# Nanobody mutants against a Nonomuraea isochorismatase family protein

The target is an isochorismatase family protein from Nonomuraea.

Target sequence: MPLPAIPHYDMPAALAASAVHWSPQRDRAALLVHDMQNYFLRPFEGDRVLGALLANVHALRQACAEHGIPVIYSRQAGSQSAGERGLTAEFWGPGMSDSPADTAIPEAIAPRPGDHEVIKRRYSAFHDSTLRQLLTDLDRDQLIICGVYAHIGIQQTAADAMQHDLPPFVVADAVADFDRDRHETALRYVGDLFGRVLRAHNVITAFSQQRQARSGAAG

Starting nanobody, numbered sequentially along the chain: QVQLVESGGGLVQAGGSLRLSCAASGSTLSDSIMGWYRQAPGKERELVAAITSDSSVTYYADSVKGRFTISRDNAKNTVYLQMNSLKPEDTAVYYCAAFDTKKIKEYWGQGTQVTVSS

Co-folded model of the target and the binder:
């Protein structure tokens, strides 16, 4: 079945407590901007949650760039064959086309030179991708996760991160979903089982208040 | 052909005020999220403020909160940024941007320079 139309909803204000009290650290973190491609943004029928999503993803990316924190983009390839999509096609159909109208990430939050990209094959950004090795190469063990959709790729990526012993942080007001209930339910599951749920402001403030890590370790 | 044109930039003393305007032509802004971005030398472009199509939700960067106000007038196809209590750190080129939520398409202005002297 195709992606559903996503009716207007407001970015959730209330935030259930997480089981853990981890703090994001400038010298451990990497930001994952998850699947913010035009194809996944088009179903939003209004701009209240979408506006907040775009603004908060931008703010996170800018803060990470300012503090030397690696930014990683996940994306899905256009015009995948049935074999490439596997069982995903049974749930979601053929997926996006090769057109930049579908595959592109909005310019305001798009990758810059020096940012990293991984190609997703399934729900988790870790599955059949370079993400795990990339985090090792970057010497980063905390994964800050934003993007779409909270109950699908976001939640599954957080679950995989935890199982790799990589503390995940899902940014509650920098994710979005098919509706408010799925959004809030996904955040609760992450906070109960996989990692820390916090707001974009809390991530940015934490980075601003920490001592700057030295770049270029022993050389 | 959609064009966004910023105006109102200039040189101002610290503590002063400026009002930026962004007028659109070639399309209406009524279905667009509008934003003001800025880029200082050697820094990345950052989102300063954004406003939804019906003005029901606004966003402000922490660095400008309480000092800057975004507003829009859809009848005039224009968005504004009122900048008060300006600081040298606000010095940048300011860009207006529209994100058309129906077409999933972005439009950017050419930018206007704001310089705040200490």
């Amino acid at each position: 079945m195709p992606l559903p139309a996503i009716p207007h909803y407001d970015m959730p204000a209330a935030l259930a407590a997480s089981a853990v009290h981890w703090s994001p650290q400038r010298d451990r973190a990497a930001l994952l901007v998850h699947d913010m491609q035009n194809y996944f943004l088009r179903p939003f029928e209004g701009d209240r949650v979408l506006g907040a999503l775009l603004a908060n993803v931008h703010a996170l990316r800018q803060a990470c760039a300012e503090h030397g924190i690696p930014v990683i983009y996940s994306r899905q390839a256009g015009s995948q064959s049935a074999g490439e999509r596997g069982l995903t096609a049974e749930f979601w159909g053929p997926g996006m086309s090769d057109s930049p109208a579908d595959t592109a990430i909005p310019e305001a939050i798009a990758p810059r030179p020096g940012d990293h990209e991984v190609i997703k094959r399934r729900y988790s950004a870790f599955h059949d991708s370079t993400l795990r090795q990339l985090l090792t190469d970057l010497d980063r063990d905390q994964l800050i996760i934003c993007g779409v959709y909270a109950h699908i790729g976001i939640q599954q990526t957080a679950a995989d991160a935890m199982q790799h012993d990589l503390p995940p942080f899902v940014v509650a007001d920098a994710v979005a979903d098919f509706d408010r209930d799925r959004h809030e339910t996904a955040l609760r599951y992450v906070g109960d089982l996989f990692g820390r749920v916090l707001r974009a402001h809390n991530v940015i403030t934490a980075f601003s208040q920490q001592r700057q890590a030295r770049s270029g370790a022993a050389g | 052909q959609v064009q966004l044109v910023e105006s109102g930039g200039g040189l101002v003393q610290a503590g002063g005020s400026l009002r930026l305007s962004c007028a659109a032509s070639g399309s209406t802004l009524s279905d667009s999220i509008m934003g003001w971005y800025r880029q200082a030398p050697g820094k990345e472009r950052e989102l300063v403020a954004a406003i939804t199509s019906d003005s029901s939700v606004t966003y402000y960067a922490d660095s400008v909160k309480g000092r800057f106000t975004i507003s829009r007038d859809n009848a005039k196809n224009t968005v504004y940024l009122q900048m008060n209590s300006l600081k040298p750190e606000d010095t940048a080129v300011y860009y207006c941007a529209a994100f058309d939520t129906k077409k999933i398409k972005e439009y950017w202005g050419q930018g206007t320079q704001v310089t705040v002297s200490s």

All structures and outcomes here come from computational predictions of the binding interface, not from measurements.

## CDR2 and the helix at His58

The first mutant is Tyr59Asp. In the starting binder, Tyr59 of CDR2 rests against the target's helical Ala55. The mutation is predicted to stabilize the complex greatly, and this mutant becomes the parent.

Asp59 keeps the Ala55 contact and also packs against the target's His58, forming a hydrogen bond with it. The pose shifts. Binder Tyr37 leaves His58 for the target's Glu107 and the backbone of Ala108, binder Glu44 trades a salt bridge with Arg112 for contact with Pro113, and binder Glu46 leaves Gln62. A short carboxylate is a good partner for histidine, and the benefit probably comes from that pairing together with the new seating.

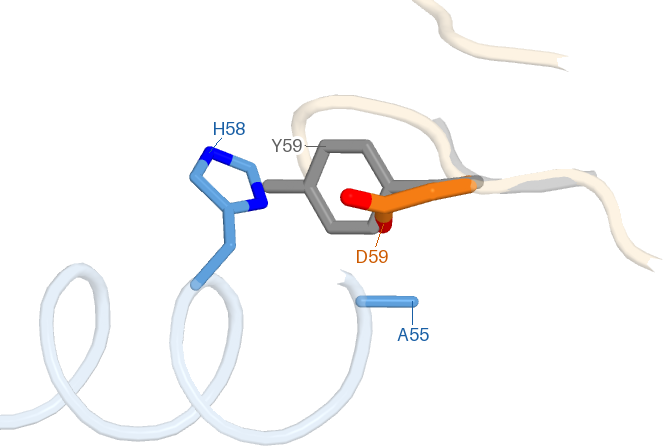
Tyr59Asp beside the target's Ala55 and His58, with the old binder laid onto the new pose, the old side chain in gray, the new one in orange and target residues in blue. In every panel, a dashed line is a polar contact in that particular model; the discussion ignores those that don't recur across predictions.

## The surface around Arg42 and Asp47

Val57Tyr/Ile104His changes two aliphatic residues of the binder. Val57 touches the target's Ala52, while Ile104 in CDR3 lies against Asn38 and Arg42. I'd call this pair a heavy loser in predicted binding.

The mutant has no reliable pose, so there are no new contacts to read. Tyrosine may be too bulky beside Ala52, or histidine too polar to replace isoleucine, but the two effects cannot be separated.

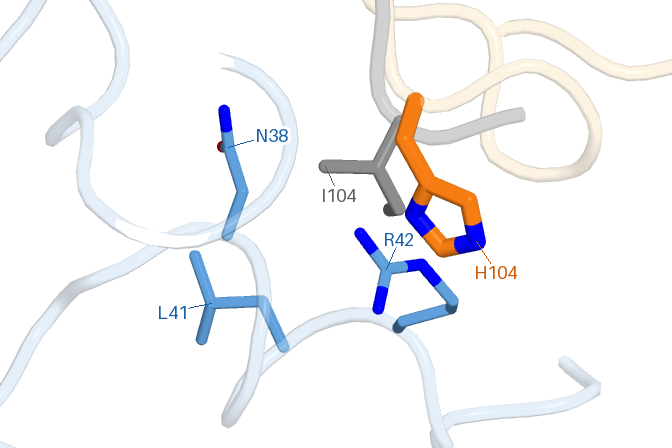
Ile104His with the target's Asn38, Leu41 and Arg42.

Ser32Asp/Thr101Val alters two residues at the edge of contact. Binder Ser32 only grazes the target's Asp47, and Thr101 brushes Asp47 and Leu50. The computed verdict is a large gain, and both mutations enter the parent.

Asp32 still hardly reaches Asp47, whereas Val101 packs against the target's Gly46. Binder Ile104 adds Leu41, and Tyr60 gains a backbone hydrogen bond to the target's Gln62. Binder Asp54 is no longer near the like-charged Asp47, though it also loses Arg48, and Phe99 loses Leu54. Swapping a hydroxyl for a methyl may suit the surface at Gly46, but neither mutation is tested alone, so the credit belongs to the pair.

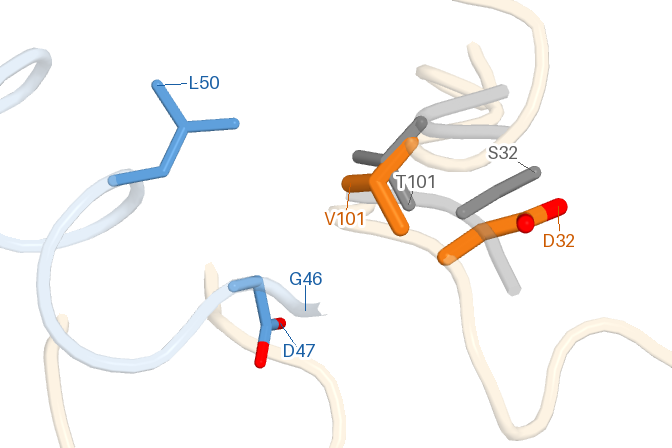
Thr101Val and Ser32Asp with the target's Gly46, Asp47 and Leu50.

Next is Asp32Asn/Thr52Tyr. Binder Asp32 makes only glancing contact with the target's Asp47, while Thr52 sits against Asp47 and Gly51. Introduced into the parent, these mutations severely compromise the predicted affinity.

No dependable pose emerges. Glycine lets a neighboring side chain come close to the helix backbone, and a tyrosine ring may not fit where threonine does. The lost charge at binder position 32 could also matter.

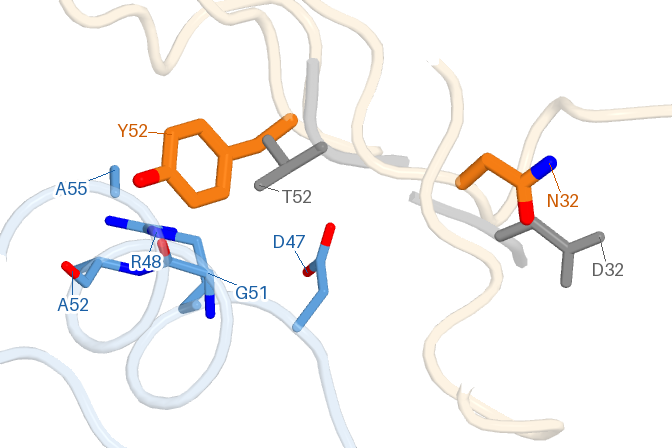
Thr52Tyr and Asp32Asn with the target's Asp47, Arg48, Gly51, Ala52 and Ala55.

## CDR1 and CDR2 along the helix

Asp59Tyr restores the binder's original residue, replacing the aspartate that touches the target's Ala55 and hydrogen-bonds to His58. The prediction marks it as probably a much worse binder.

Tyr59 keeps only Ala55, and the pose shifts. Binder Tyr37 returns to His58 and gives up the target's Glu107 and Ala108. Binder Glu46 returns to Gln62, and Glu44 leaves Pro113 for a salt bridge with Arg61. This largely mirrors the first mutant, suggesting that position 59 controls how the framework sits on the target.

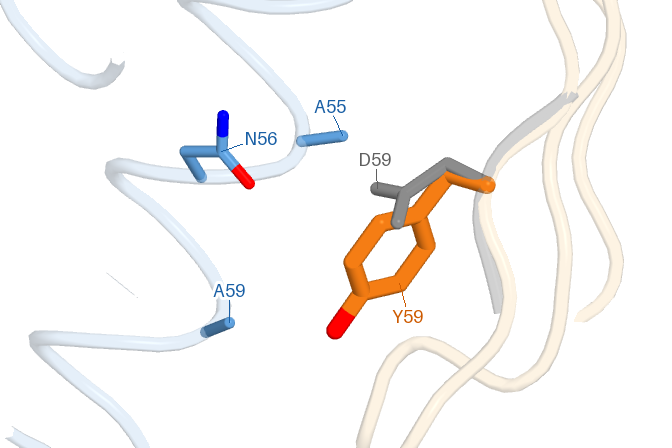
Asp59Tyr with the target's Ala55, Asn56 and Ala59, the old binder laid onto the new pose.

Thr52Leu changes only the binder threonine that meets the target's Asp47 and Gly51. In the model, it strongly destabilizes the complex.

The binder finds no well-defined pose. Leucine is longer, lacks a hydroxyl and branches farther from the backbone, any of which could spoil a close fit against the helix.

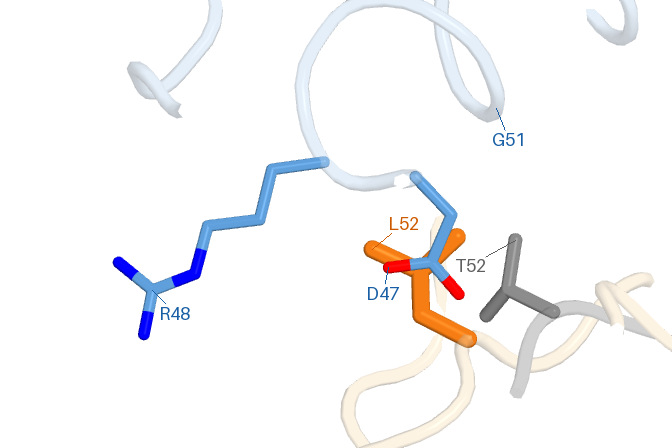
Thr52Leu with the target's Asp47, Arg48 and Gly51.

Ile33Leu swaps isomers in CDR1, where Ile33 packs against the target's Asp47. Going by the prediction, I'd call it a loser for binding, by a wide margin.

Leu33 only skims Asp47 and Leu54, although binder Val101 picks up the target's Leu50. Since size and hydrophobicity are nearly unchanged, shape is the likely cause, with isoleucine's beta branch placing a carbon where leucine cannot.

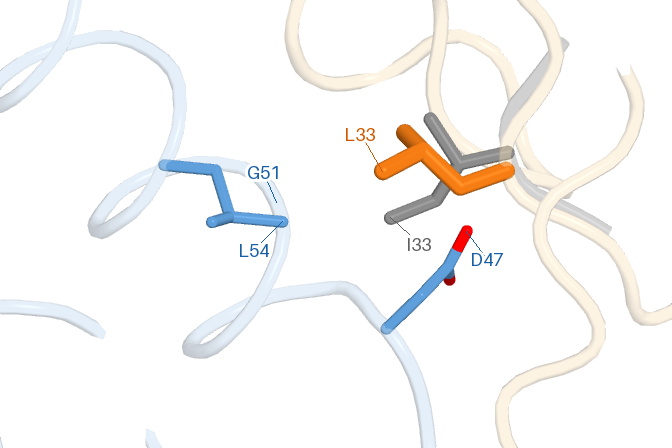
Ile33Leu with the target's Asp47, Gly51 and Leu54.

Asp59Ser puts a smaller polar residue in place of the binder's contact with the target's Ala55 and His58. The modelled result is a large loss.

The pose becomes uncertain. Serine can form hydrogen bonds, but it is shorter and uncharged and may fail to hold His58. Removing the tyrosine ring therefore seems insufficient to explain the advantage of aspartate.

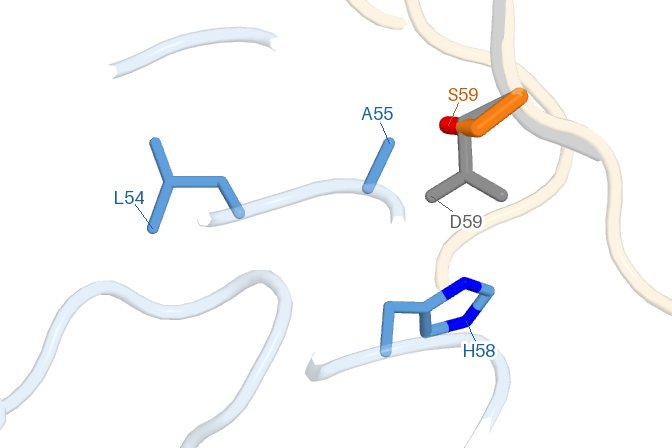
Asp59Ser with the target's Leu54, Ala55 and His58, the mutant laid onto the parent's pose.

## The Glu107 loop and the neighboring helix

Glu106Arg reverses a charge in CDR3. Binder Glu106 packs against the target's Glu107 and hydrogen-bonds to its backbone, which brings two negative charges close together. With arginine introduced, the expected affinity is badly compromised.

Charge alone would suggest a salt bridge, yet no trustworthy pose appears. The long, flexible arginine may be unable to keep the backbone hydrogen bond, but there are no contacts to confirm this.

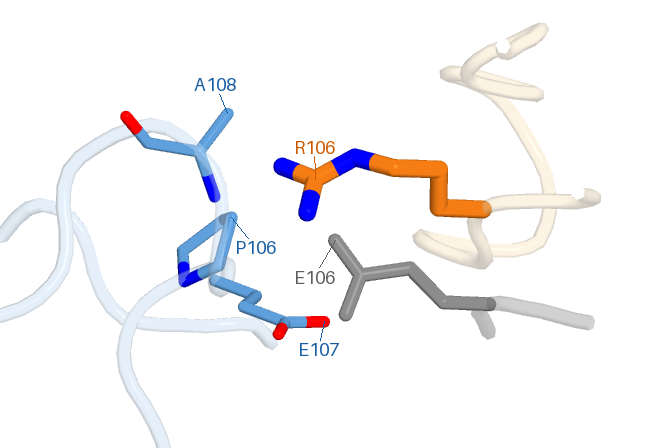
Glu106Arg with the target's Pro106, Glu107 and Ala108.

Thr52Ile/Asp59Phe makes two CDR2 positions hydrophobic. Binder Thr52 touches the target's Asp47 and Gly51, and Asp59 engages Ala55 and His58. The mutant is predicted to be a worse binder, though the drop is moderate.

Ile52 lies against Asp47 and Arg48, while Phe59 touches the target's Ala55 and Ala59 and has no bond to His58. The pose shifts much as it does with Tyr59: binder Tyr37 moves from the Glu107 loop to His58, and Glu44 from Pro113 to Arg61. Binder Ile33 gains Gly51. Isoleucine shares threonine's beta branch, which might help a pose survive, but the paired mutation leaves that open.

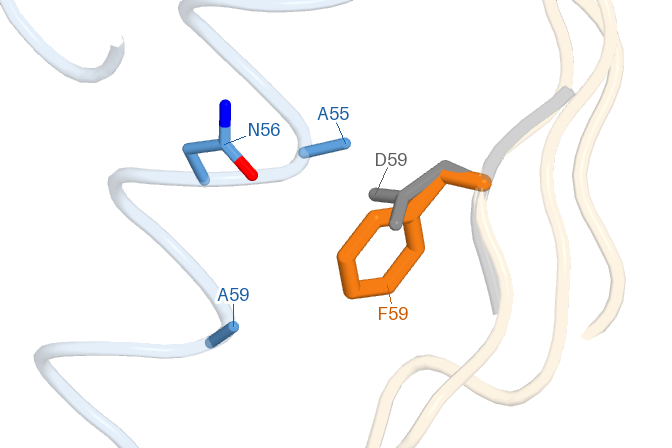
Asp59Phe with the target's Ala55, Asn56 and Ala59, the old binder laid onto the new pose.

Thr52Ser removes one methyl group from the binder residue lying against the target's Asp47 and Gly51. The computed outcome is a greatly destabilized complex.

No pose is predicted with confidence. Serine retains the hydroxyl, so threonine's methyl probably matters, either by filling space or by restricting the side chain's orientation.

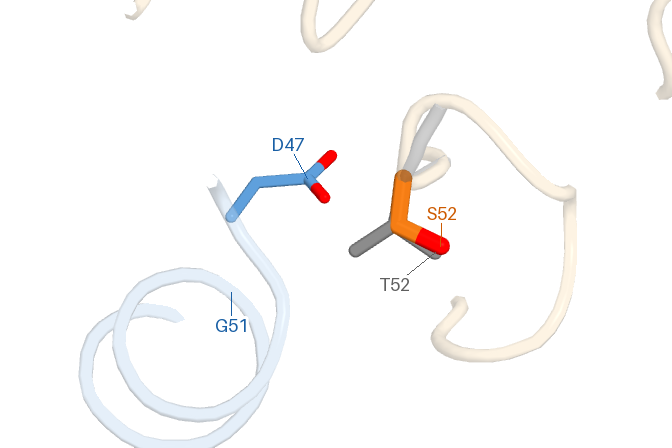
Thr52Ser with the target's Asp47 and Gly51, the mutant laid onto the parent's pose.

Ser30Arg/Asp59Tyr combines a change at binder Ser30, which has no steady contact with the target, with replacement of the aspartate at Ala55 and His58. I'd call the combination a big loser for modelled binding.

Arg30 finds no lasting partner either. Tyr59 touches the target's Ala55 and Ala59 but not His58, and binder Tyr37 again loses the Glu107 loop. Binder Glu44 moves from Pro113 to Arg112, Phe99 gains Leu54, and Val101 gains Leu50. Asp59Tyr alone is already very costly, so it probably accounts for the loss.

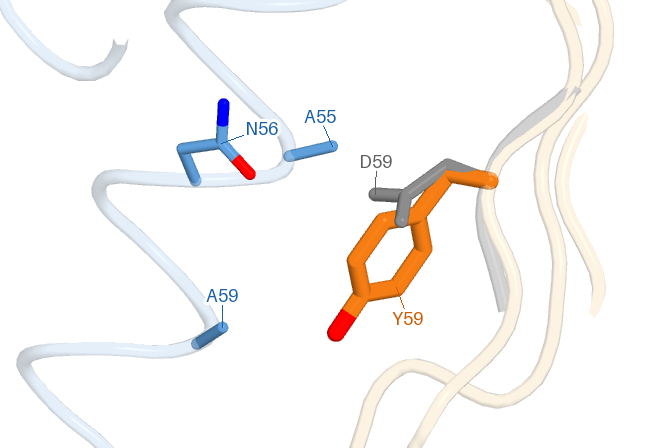
Asp59Tyr with the target's Ala55, Asn56 and Ala59, the old binder laid onto the new pose.

Thr52Phe/Phe99Val adds a ring in CDR2 and removes one from CDR3. Binder Thr52 contacts the target's Asp47 and Gly51, and Phe99 rests on Pro106. The predicted verdict is a steep loss.

The mutant does not settle into a credible pose. Crowding at position 52 would agree with the leucine and tyrosine results, while valine may be too short to reach Pro106. Either or both could be responsible.

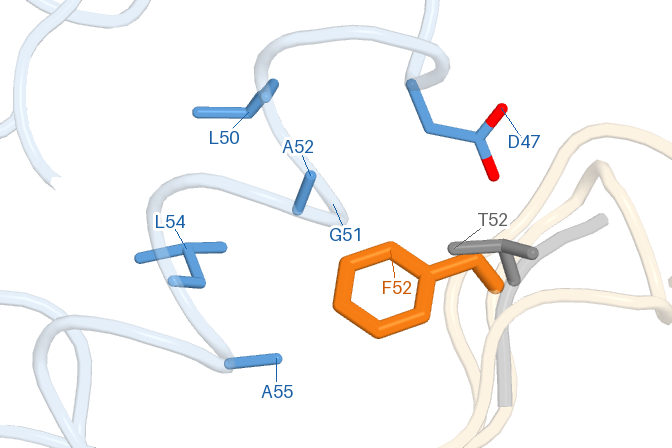
Thr52Phe with the target's Asp47, Leu50, Gly51, Ala52, Leu54 and Ala55, the mutant laid onto the parent's pose.

Glu106Tyr replaces the binder glutamate that hydrogen-bonds to the backbone of the target's Glu107 while sitting near its negative charge. The mutation improves the predicted affinity, clearly though not dramatically, and is carried into the parent.

Tyr106 packs against the target's Pro106 and Glu107 and hydrogen-bonds to the backbone of both Glu107 and Ala108. Binder Phe99 regains Leu54, and Val101 adds Leu50. Arginine also removes the like-charge pairing yet fares poorly, so tyrosine probably helps by combining that relief with ring packing and backbone hydrogen bonds.

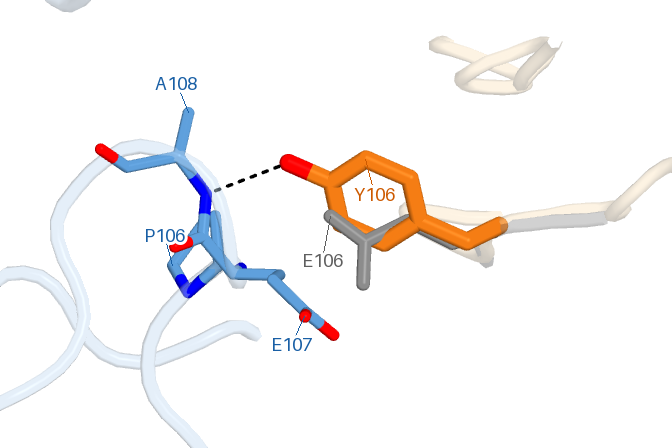
Glu106Tyr with the target's Pro106, Glu107 and Ala108.

Thr52Ser now goes into the Tyr106 parent, where binder Thr52 still meets the target's Asp47 and Gly51. By the calculation, this is probably a far worse binder.

This time the contacts can be read. Ser52 loses Gly51 and scarcely touches Asp47, while binder Val57 loses the target's Ala52 and Val101 loses Gly46. The missing methyl appears to loosen packing across two loops of the binder.

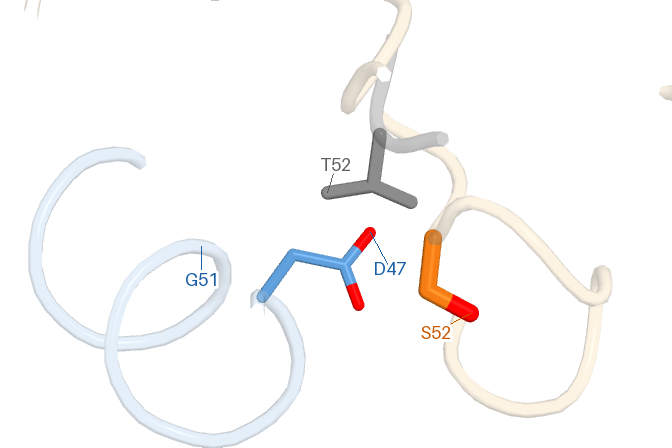
Thr52Ser with the target's Asp47 and Gly51.

## The whole interface

The best design is Ser32Asp/Tyr59Asp/Thr101Val/Glu106Tyr. It has a confidently modelled interface and is predicted to bind far better than the starting nanobody.

Final sequence: QVQLVESGGGLVQAGGSLRLSCAASGSTLSDDIMGWYRQAPGKERELVAAITSDSSVTDYADSVKGRFTISRDNAKNTVYLQMNSLKPEDTAVYYCAAFDVKKIKYYWGQGTQVTVSS

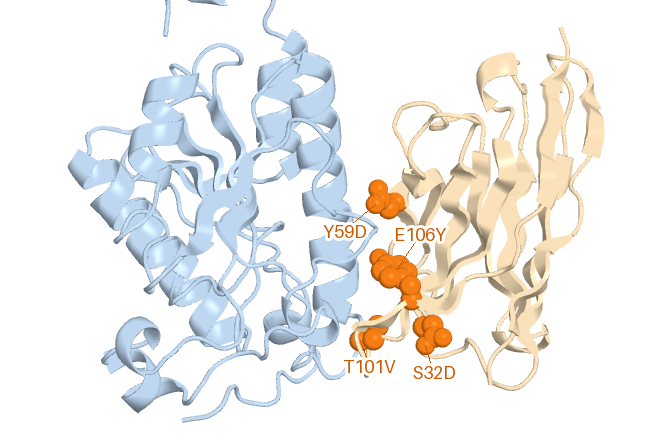
The whole final complex, with the target in pale blue, the binder in pale orange and the side chains that differ from the start as orange spheres.

At the target's Ala55 and His58, the predictions favor aspartate at binder position 59. It hydrogen-bonds to the histidine and accompanies a pose that puts framework Tyr37 on the Glu107 loop. That loop favors tyrosine at binder position 106, which offers both packing and backbone hydrogen bonds. Phe99 lies nearby on the target's Pro106 and Leu54, and framework Arg45 forms a salt bridge with Glu107.

Around the target's Asp47 and Gly51, the predictions favor compact, beta-branched residues, namely binder Thr52 and Ile33, with Ser53 hydrogen-bonding to Asp47. Binder Val101 covers Gly46 and Leu50, although its benefit is seen only together with Asp32. Val57 on the target's Ala52 and Ile104 on Asn38, Leu41 and Arg42 extend the aliphatic packing, but neither is tested alone.

The predictions argue against aromatic residues or serine at binder position 59, arginine at 106 and leucine at 33. Every mutant that replaces Thr52 also fares worse, whether the new side chain is larger or smaller. On this target, even conservative swaps can be costly in the models, and exact shape appears to matter as much as charge or hydrophobicity.